# Side-chain swaps in a nanobody against thioredoxin

The surface covered by this nanobody lay mostly on loops of a Bacillota thioredoxin, around the active-site motif, and reached onto neighbouring helices. It offered a tryptophan, a tyrosine and several aliphatic side chains, along with exposed backbone and a number of acidic residues.

Target sequence: MTSININKEKFGQLIHKEKPVLVDFWAPWCGYCRRIGAAYEKISEEYSDILIAGKVNIDEEPQIAEAEKIEVIPTLVLYRNGKAIDSIVAPESKIMIENFINEALEK

Starting nanobody sequence: QLQLVESGGGLVQAGGSLRLSCTASGSTGAMGWFRQGPGKEREFVASIGRDGGGIYYVDSVKGRFTISRDNAKNTLYLQMNSLKSEDTAVYYCAAEELLRGASRYHWGKGTRVTVSS

Here is the predicted structure of the unmutated complex.
Amino acid sequence: MTSININKEKFGQLIHKEKPVLVDFWAPWCGYCRRIGAAYEKISEEYSDILIAGKVNIDEEPQIAEAEKIEVIPTLVLYRNGKAIDSIVAPESKIMIENFINEALEK
Amino acid sequence: QLQLVESGGGLVQAGGSLRLSCTASGSTGAMGWFRQGPGKEREFVASIGRDGGGIYYVDSVKGRFTISRDNAKNTLYLQMNSLKSEDTAVYYCAAEELLRGASRYHWGKGTRVTVSS
């Protein structure tokens, strides 16, 4: 299964879970965001046992982007128990995203 | 820093039209319009890609609003027709600053549109 689309209500529910939530902050107009899309979806499938993967479209959810201080996209943030554990800006590859996830989860 | 200046807001009767403009201080990637009505959260209205393609609208404005841009003037437009009272809002321009491998989102200060019945 692929990632889920996250709106404001779902964002609040998901980030407070004990299961980690990986969030891709993106926009349809952002070419760099689209280029990592396939890699992100593969990771969403491969990591489904240990995290929930979602996407926030900042055009549709500008208040989430403002509250989470997302100024640059694509940005991936890993959440657990209501807290942002770590973030990575502009990952260029599946491997970069995997390394990010693995390192963030060991903190 | 990229600067965005909106204009064209004002008071208009329901059923009327307004054209909003947003001039950027330099070239941009994609651009868009958002609005915040009284007592409401800011919402997406429309966006347009750098080359004029990739146009998206929120459902409530489809068929009534048209987004366009003139890159020679670094200017974004929103033609608003068949205005309704629920279109009353501060309208914000947004633009993409293209970075290496990423994009930064910029906002204007807004222009007020009031639609009277």

Residues are numbered sequentially along each chain, not by an antibody scheme, and every swap was made in the binder. All structures and effects on binding were computed, so they are plausible estimates and not measurements. The starting design, which the model could not place reliably on the target, served as the first running best.

1. For G54N, G101H and Y105L together, the model expected binding to hold about level. The first swap lay in CDR2 and the others in CDR3, the loop that often dominates a nanobody's interface. Neither design had a trustworthy position on the target, so there were no contacts to compare. The starting design stayed.

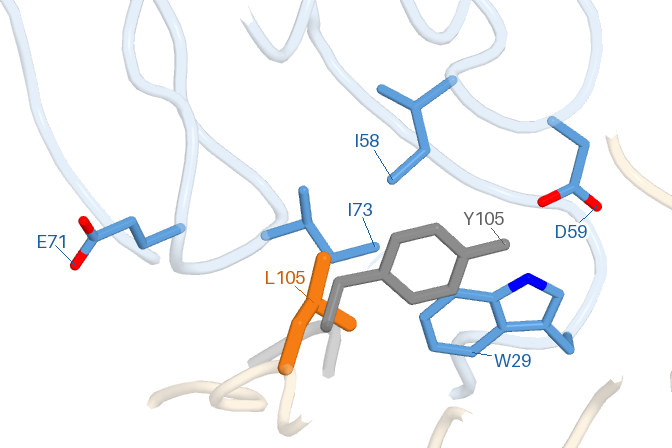
Y105L near target W29, I58, D59, E71 and I73, with the old side chain in gray, the new one in orange and target residues in blue. Each close-up shows one of several predicted models, with close polar atoms joined by dashes; the text counts only contacts that most of the models share.

2. Following A30Q, L98K and G101R, the binder was predicted to bind more strongly. A defined complex now emerged. In CDR1, binder Q30 rested against target W29. In CDR3, R101 lay against target Y32 and E92 and formed a salt bridge with the latter, while binder K98 found no lasting partner. Arginine plausibly suited its site because it can lie along an aromatic ring and also reach a carboxylate, although this trial could not divide the credit. All three swaps were carried forward.

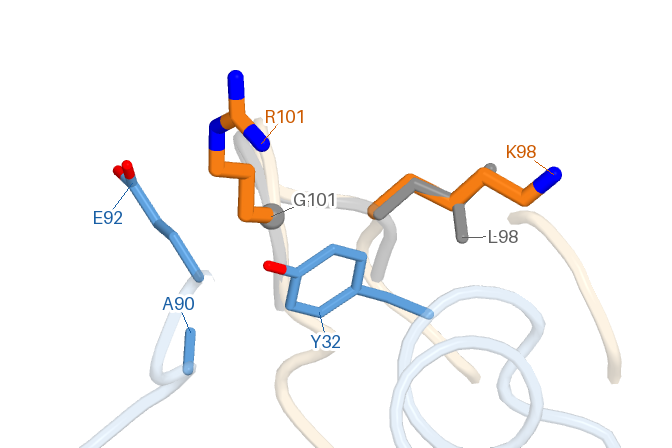
G101R and L98K, shown with target Y32, A90 and E92.

3. L99I, compared with the running best, produced looser predicted binding. Binder L99 in CDR3 had leaned on target V72, and with isoleucine the placement of the nanobody became uncertain. The two side chains are equal in size, but isoleucine branches closer to the backbone, which may have disturbed the loop or its fit against the valine. Leucine was retained.

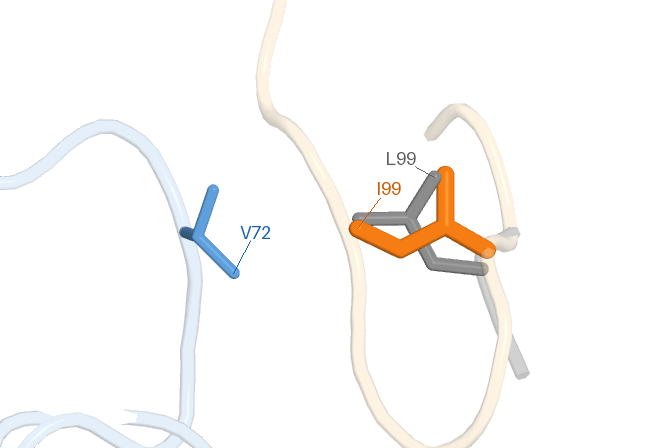
L99I beside target V72.

4. Predicted binding with R100K held roughly steady. Neither arginine nor lysine at this CDR3 position made a persistent contact with the target, and the positive charge was preserved, so there was probably little to gain or lose. The running best kept R100.

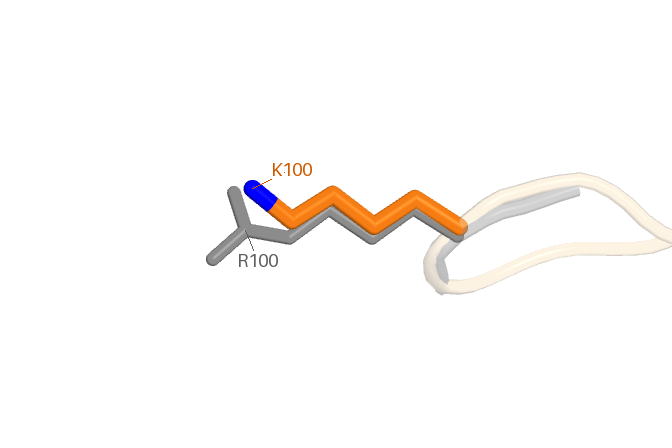
R100K, with no target residue near enough to be drawn.

5. The R101G variant was expected to bind less tightly than the running best. This swap undid one part of trial 2, removing the side chain that had met target Y32 and paired with target E92, and the model no longer settled on a binding position. The reversal suggested that arginine had contributed to the earlier gain, through its contacts or by making the loop less flexible than glycine did. R101 stayed.

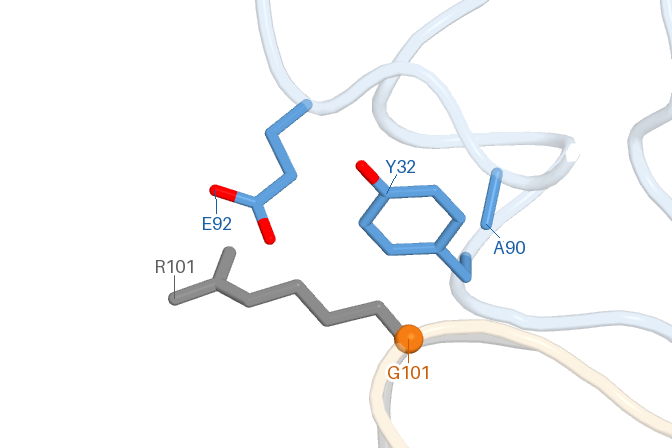
R101G with target Y32, A90 and E92.

6. When G54N was applied alone, predicted binding went up. Neither glycine nor asparagine at this CDR2 position touched the target consistently, so the contacts did not explain the gain. The same swap had been part of the neutral combination in trial 1, but with different companions and on a different parent. N54 joined the running best.

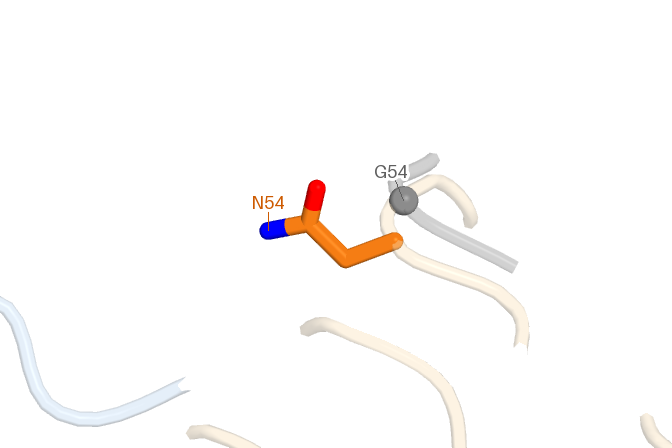
G54N, with no target residue within drawing range.

7. For S103R, the model expected binding to fall sharply. Binder S103 had nestled against target W29 while its backbone formed a hydrogen bond with the backbone of target I73. With arginine, no reliable complex remained. A bond between backbones draws two chains close together, so there was probably too little room for such a long side chain. Serine was kept.

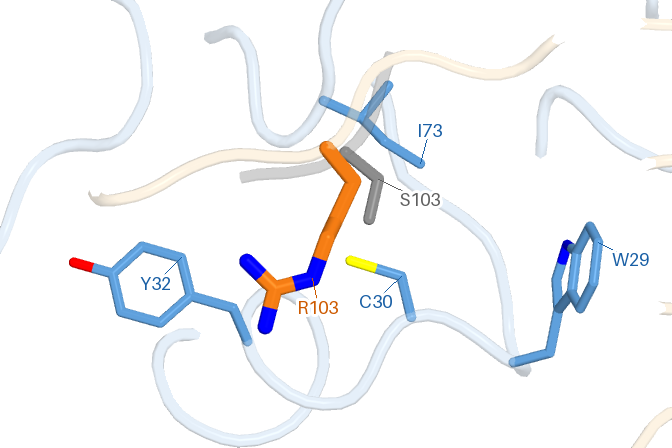
S103R among target W29, C30, Y32 and I73.

8. Following R101G, this time in the design carrying N54, the binder was predicted to bind more weakly. The complex stayed defined, which made the loss easier to read. Glycine only grazed target Y32, P74 and A90, whereas arginine had packed against target Y32 and E92 and supplied a salt bridge. Backbone alone apparently could not cover this patch, and the swap was dropped.

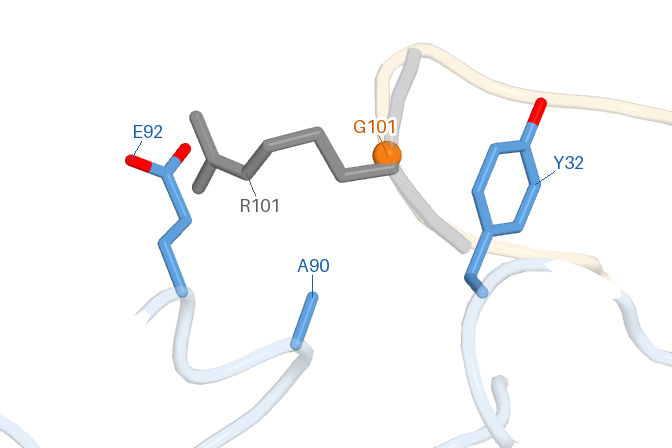
R101G beside target Y32, A90 and E92.

9. R104L, set against the running best, produced far looser predicted binding. Binder R104 had rested on target V72, and the leucine variant could not be placed with confidence. Leucine might seem a natural partner for valine, but arginine also offers a hydrocarbon stretch, and its reach or its positive charge near an acidic surface may have mattered. R104 remained.

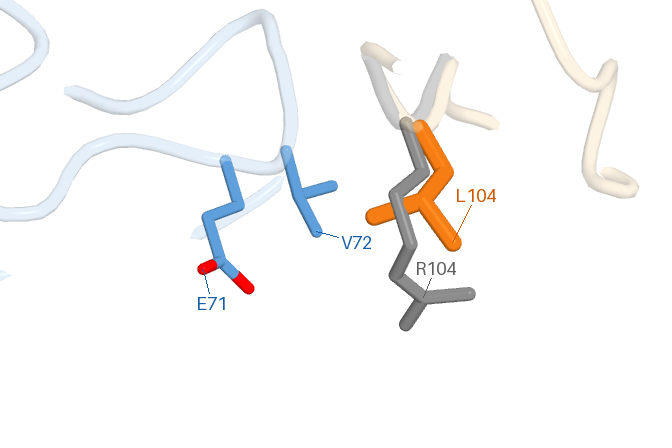
R104L with target E71 and V72.

10. Predicted binding with Y105I improved greatly. Binder Y105 had packed against target W29 and I58, with a hydrogen bond to target D59 and a backbone-to-backbone bond to target E71. Isoleucine kept the packing and the backbone bond but gave up the bond to D59. The contacts alone did not account for so large a gain. Perhaps the compact, branched side chain fitted the hydrophobic patch better, while the lost bond was worth little in competition with water. I105 was carried forward.

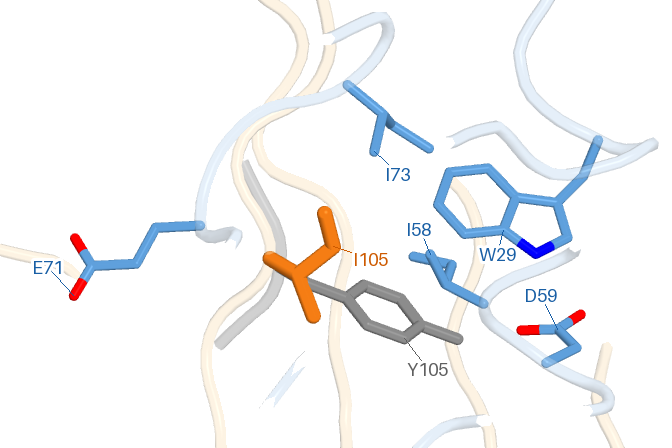
Y105I among target W29, I58, D59, E71 and I73.

11. The variant with R101E, S103D and R104E was expected to bind far less tightly than the running best. Binder R101 had engaged target Y32 and E92, binder S103 the backbone of target I73, and binder R104 target V72. After the swaps, the model found no dependable arrangement. Repulsion between the newly acidic loop and target E71 and E92 was a likely cause, though no single swap could be blamed. None was kept.

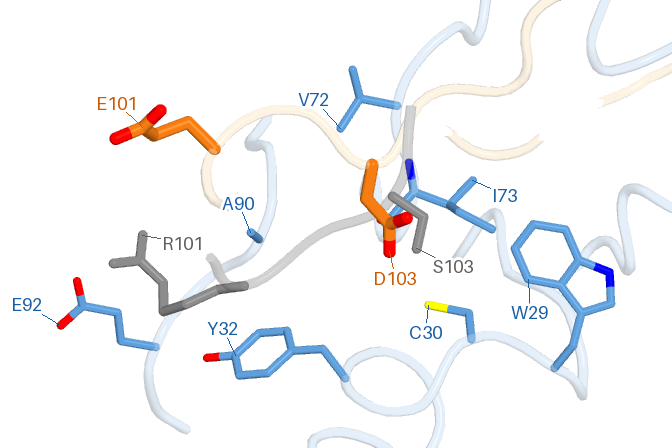
S103D and R101E, with the variant laid onto the earlier design's pose, near target W29, C30, Y32, V72, I73, A90 and E92.

12. When Q30G, R101N and I105L were applied together, predicted binding went down steeply. Binder G30 lost the contact that glutamine had made with target W29. Binder L105 also lost touch with that tryptophan, though it still met target I58 and bonded to the backbone of target E71. Binder N101 stayed on target Y32 but offered target E92 a hydrogen bond in place of the salt bridge. Elsewhere, binder E41 stopped packing against target K8. Uncovering the tryptophan may have been costly, but the effects could not be separated, and all three swaps were discarded.

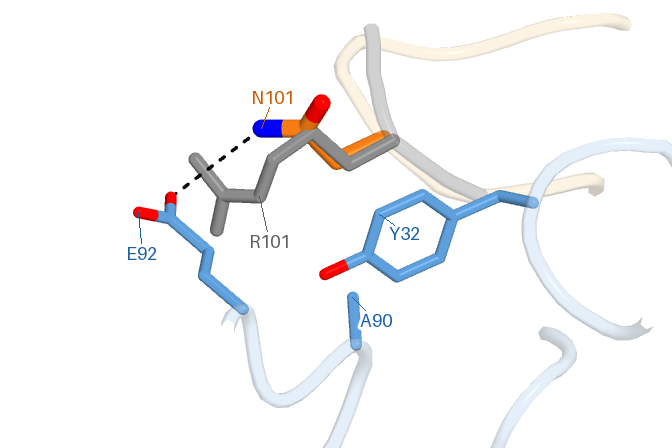
R101N with target Y32, A90 and E92.

13. For R100K, now in the design carrying N54 and I105, the model expected binding to stay about the same. As in trial 4, neither side chain engaged the target steadily, so the intervening swaps had apparently left the two basic residues interchangeable. R100 stayed.

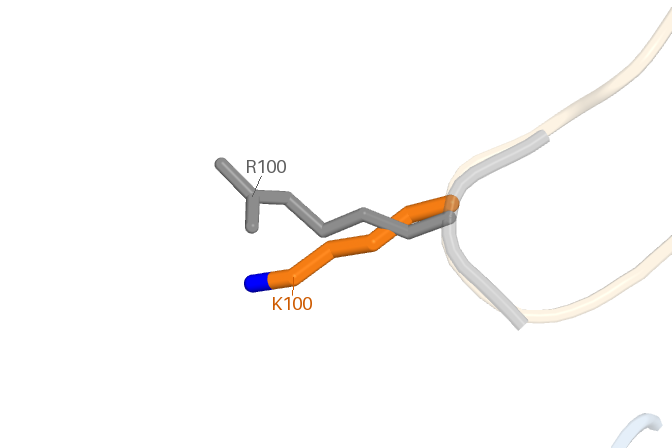
R100K, with no target residue close enough to appear.

14. Following Y56I, the binder was predicted to bind about as strongly as before. This position, at the end of CDR2, had no lasting target contact with either side chain. The exchange of tyrosine for isoleucine, so helpful at binder position 105, probably had nothing to act on here. The running best was unchanged.

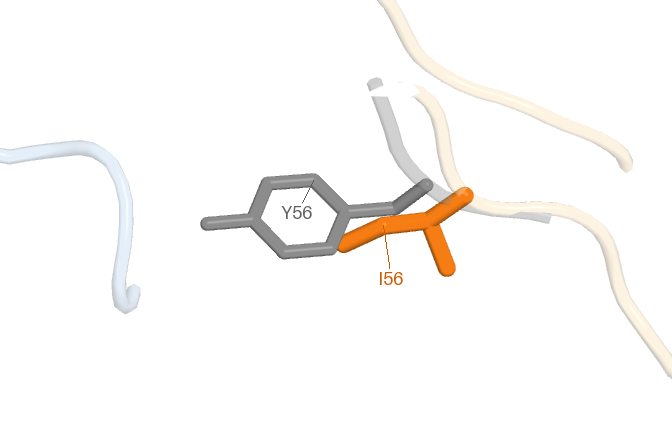
Y56I, with no target residue near enough to show.

15. R101L, compared with the running best, produced roughly equivalent predicted binding. Leucine still packed against target Y32 and E92 but could not form a salt bridge. Instead, the neighbouring binder R100 paired with target E92. The work of one arginine seemed to have been shared out, with leucine supplying the bulk and its neighbour the charge. With no clear gain, R101 was retained.

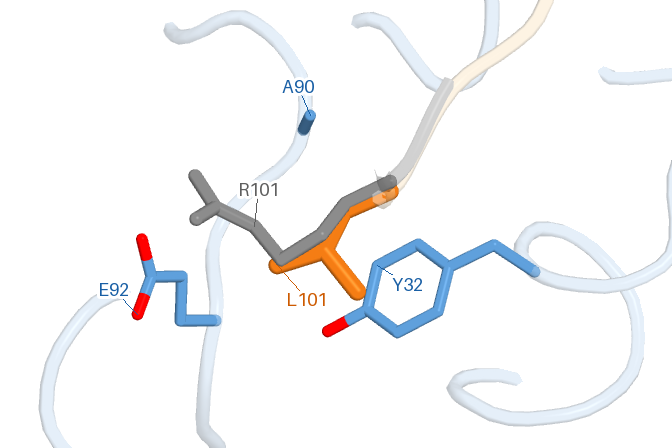
R101L beside target Y32, A90 and E92.

16. Predicted binding with R101G, now alongside I105, worsened greatly. Glycine again only brushed target Y32, P74 and A90, giving up the close packing and the salt bridge to target E92. Binder R104 gained a salt bridge to target E71, which evidently did not make up the difference. Read beside the leucine result, this suggested that filling the space at position 101 mattered more than carrying a positive charge there. The swap was not kept.

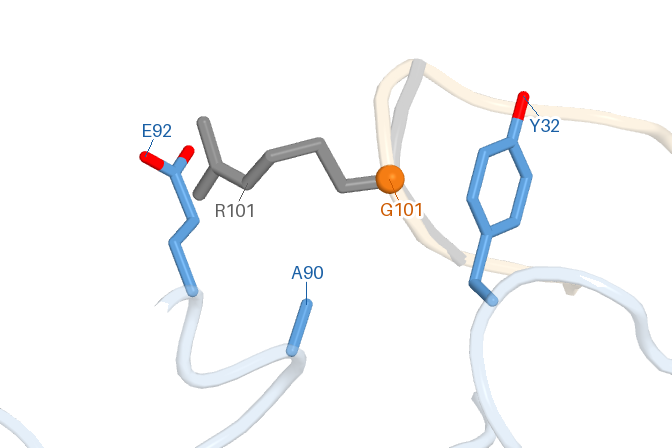
R101G, shown with target Y32, A90 and E92.

17. The Q30W variant was expected to bind about as tightly as the running best. Tryptophan lay against target W29, as glutamine had. Elsewhere, binder L99 gained contact with target V72 and binder R104 formed a salt bridge with target E71, while binder F44 lost contact with target D59. These shifts may have offset one another, and the larger ring brought no clear advantage. Q30 stayed.

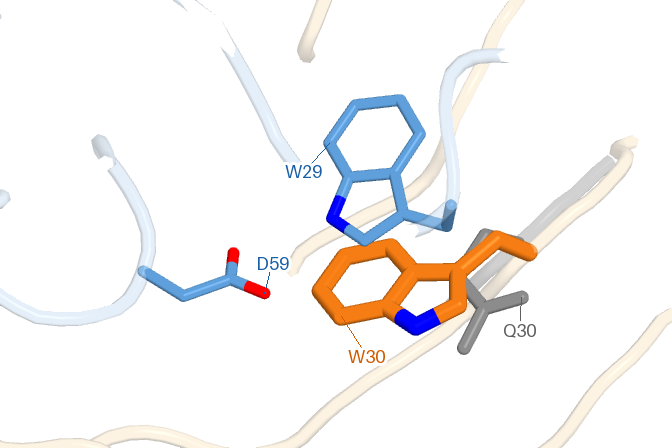
Q30W with target W29 and D59.

The best design overall came from trial 10 and carried A30Q, G54N, L98K, G101R and Y105I. It was predicted to bind far better than the starting nanobody, with a confidently modelled interface.

Final sequence: QLQLVESGGGLVQAGGSLRLSCTASGSTGQMGWFRQGPGKEREFVASIGRDGGNIYYVDSVKGRFTISRDNAKNTLYLQMNSLKSEDTAVYYCAAEEKLRRASRIHWGKGTRVTVSS

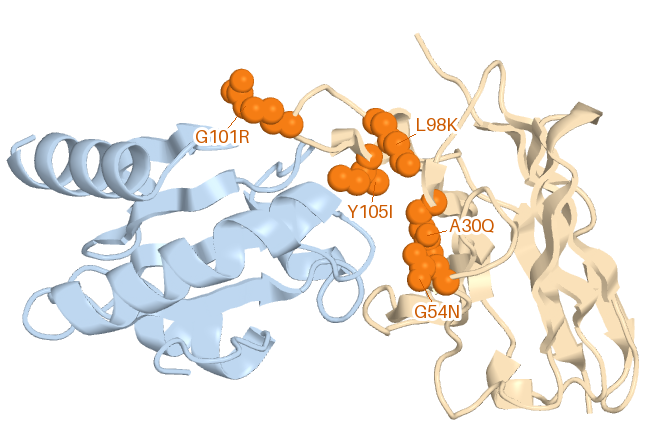
The whole final complex, with the target in pale blue, the binder in pale orange and the side chains that differ from the start as orange spheres.

Against this target, the predictions favored a CDR3 lying close enough for the backbones of binder positions 103 and 105 to bond with those of target I73 and E71. Along that loop, they preferred a small serine at 103, arginine at 104 against target V72, and isoleucine at 105 against target W29 and I58. Binder position 101 needed a substantial side chain over target Y32 and E92: either arginine, or leucine with binder R100 supplying the salt bridge. At binder position 30, glutamine and tryptophan served about equally against target W29, which binder E96 also touched. Asparagine was favored at binder position 54 despite having no steady contact.

The nanobody's framework completed the modelled interface, although these positions were never varied. Binder F34 met target D59 and P62, binder F44 met target D59, and binder E41 and R42 formed salt bridges with target K8 and E66, respectively.

The swaps to avoid, by these predictions, were glycine at 101, arginine at 103, leucine at 104 and isoleucine at 99, along with the combinations that made CDR3 acidic or withdrew packing from target W29. The favored binder kept that tryptophan covered, preserved the backbone pairing and presented positive charge to the acidic residues nearby.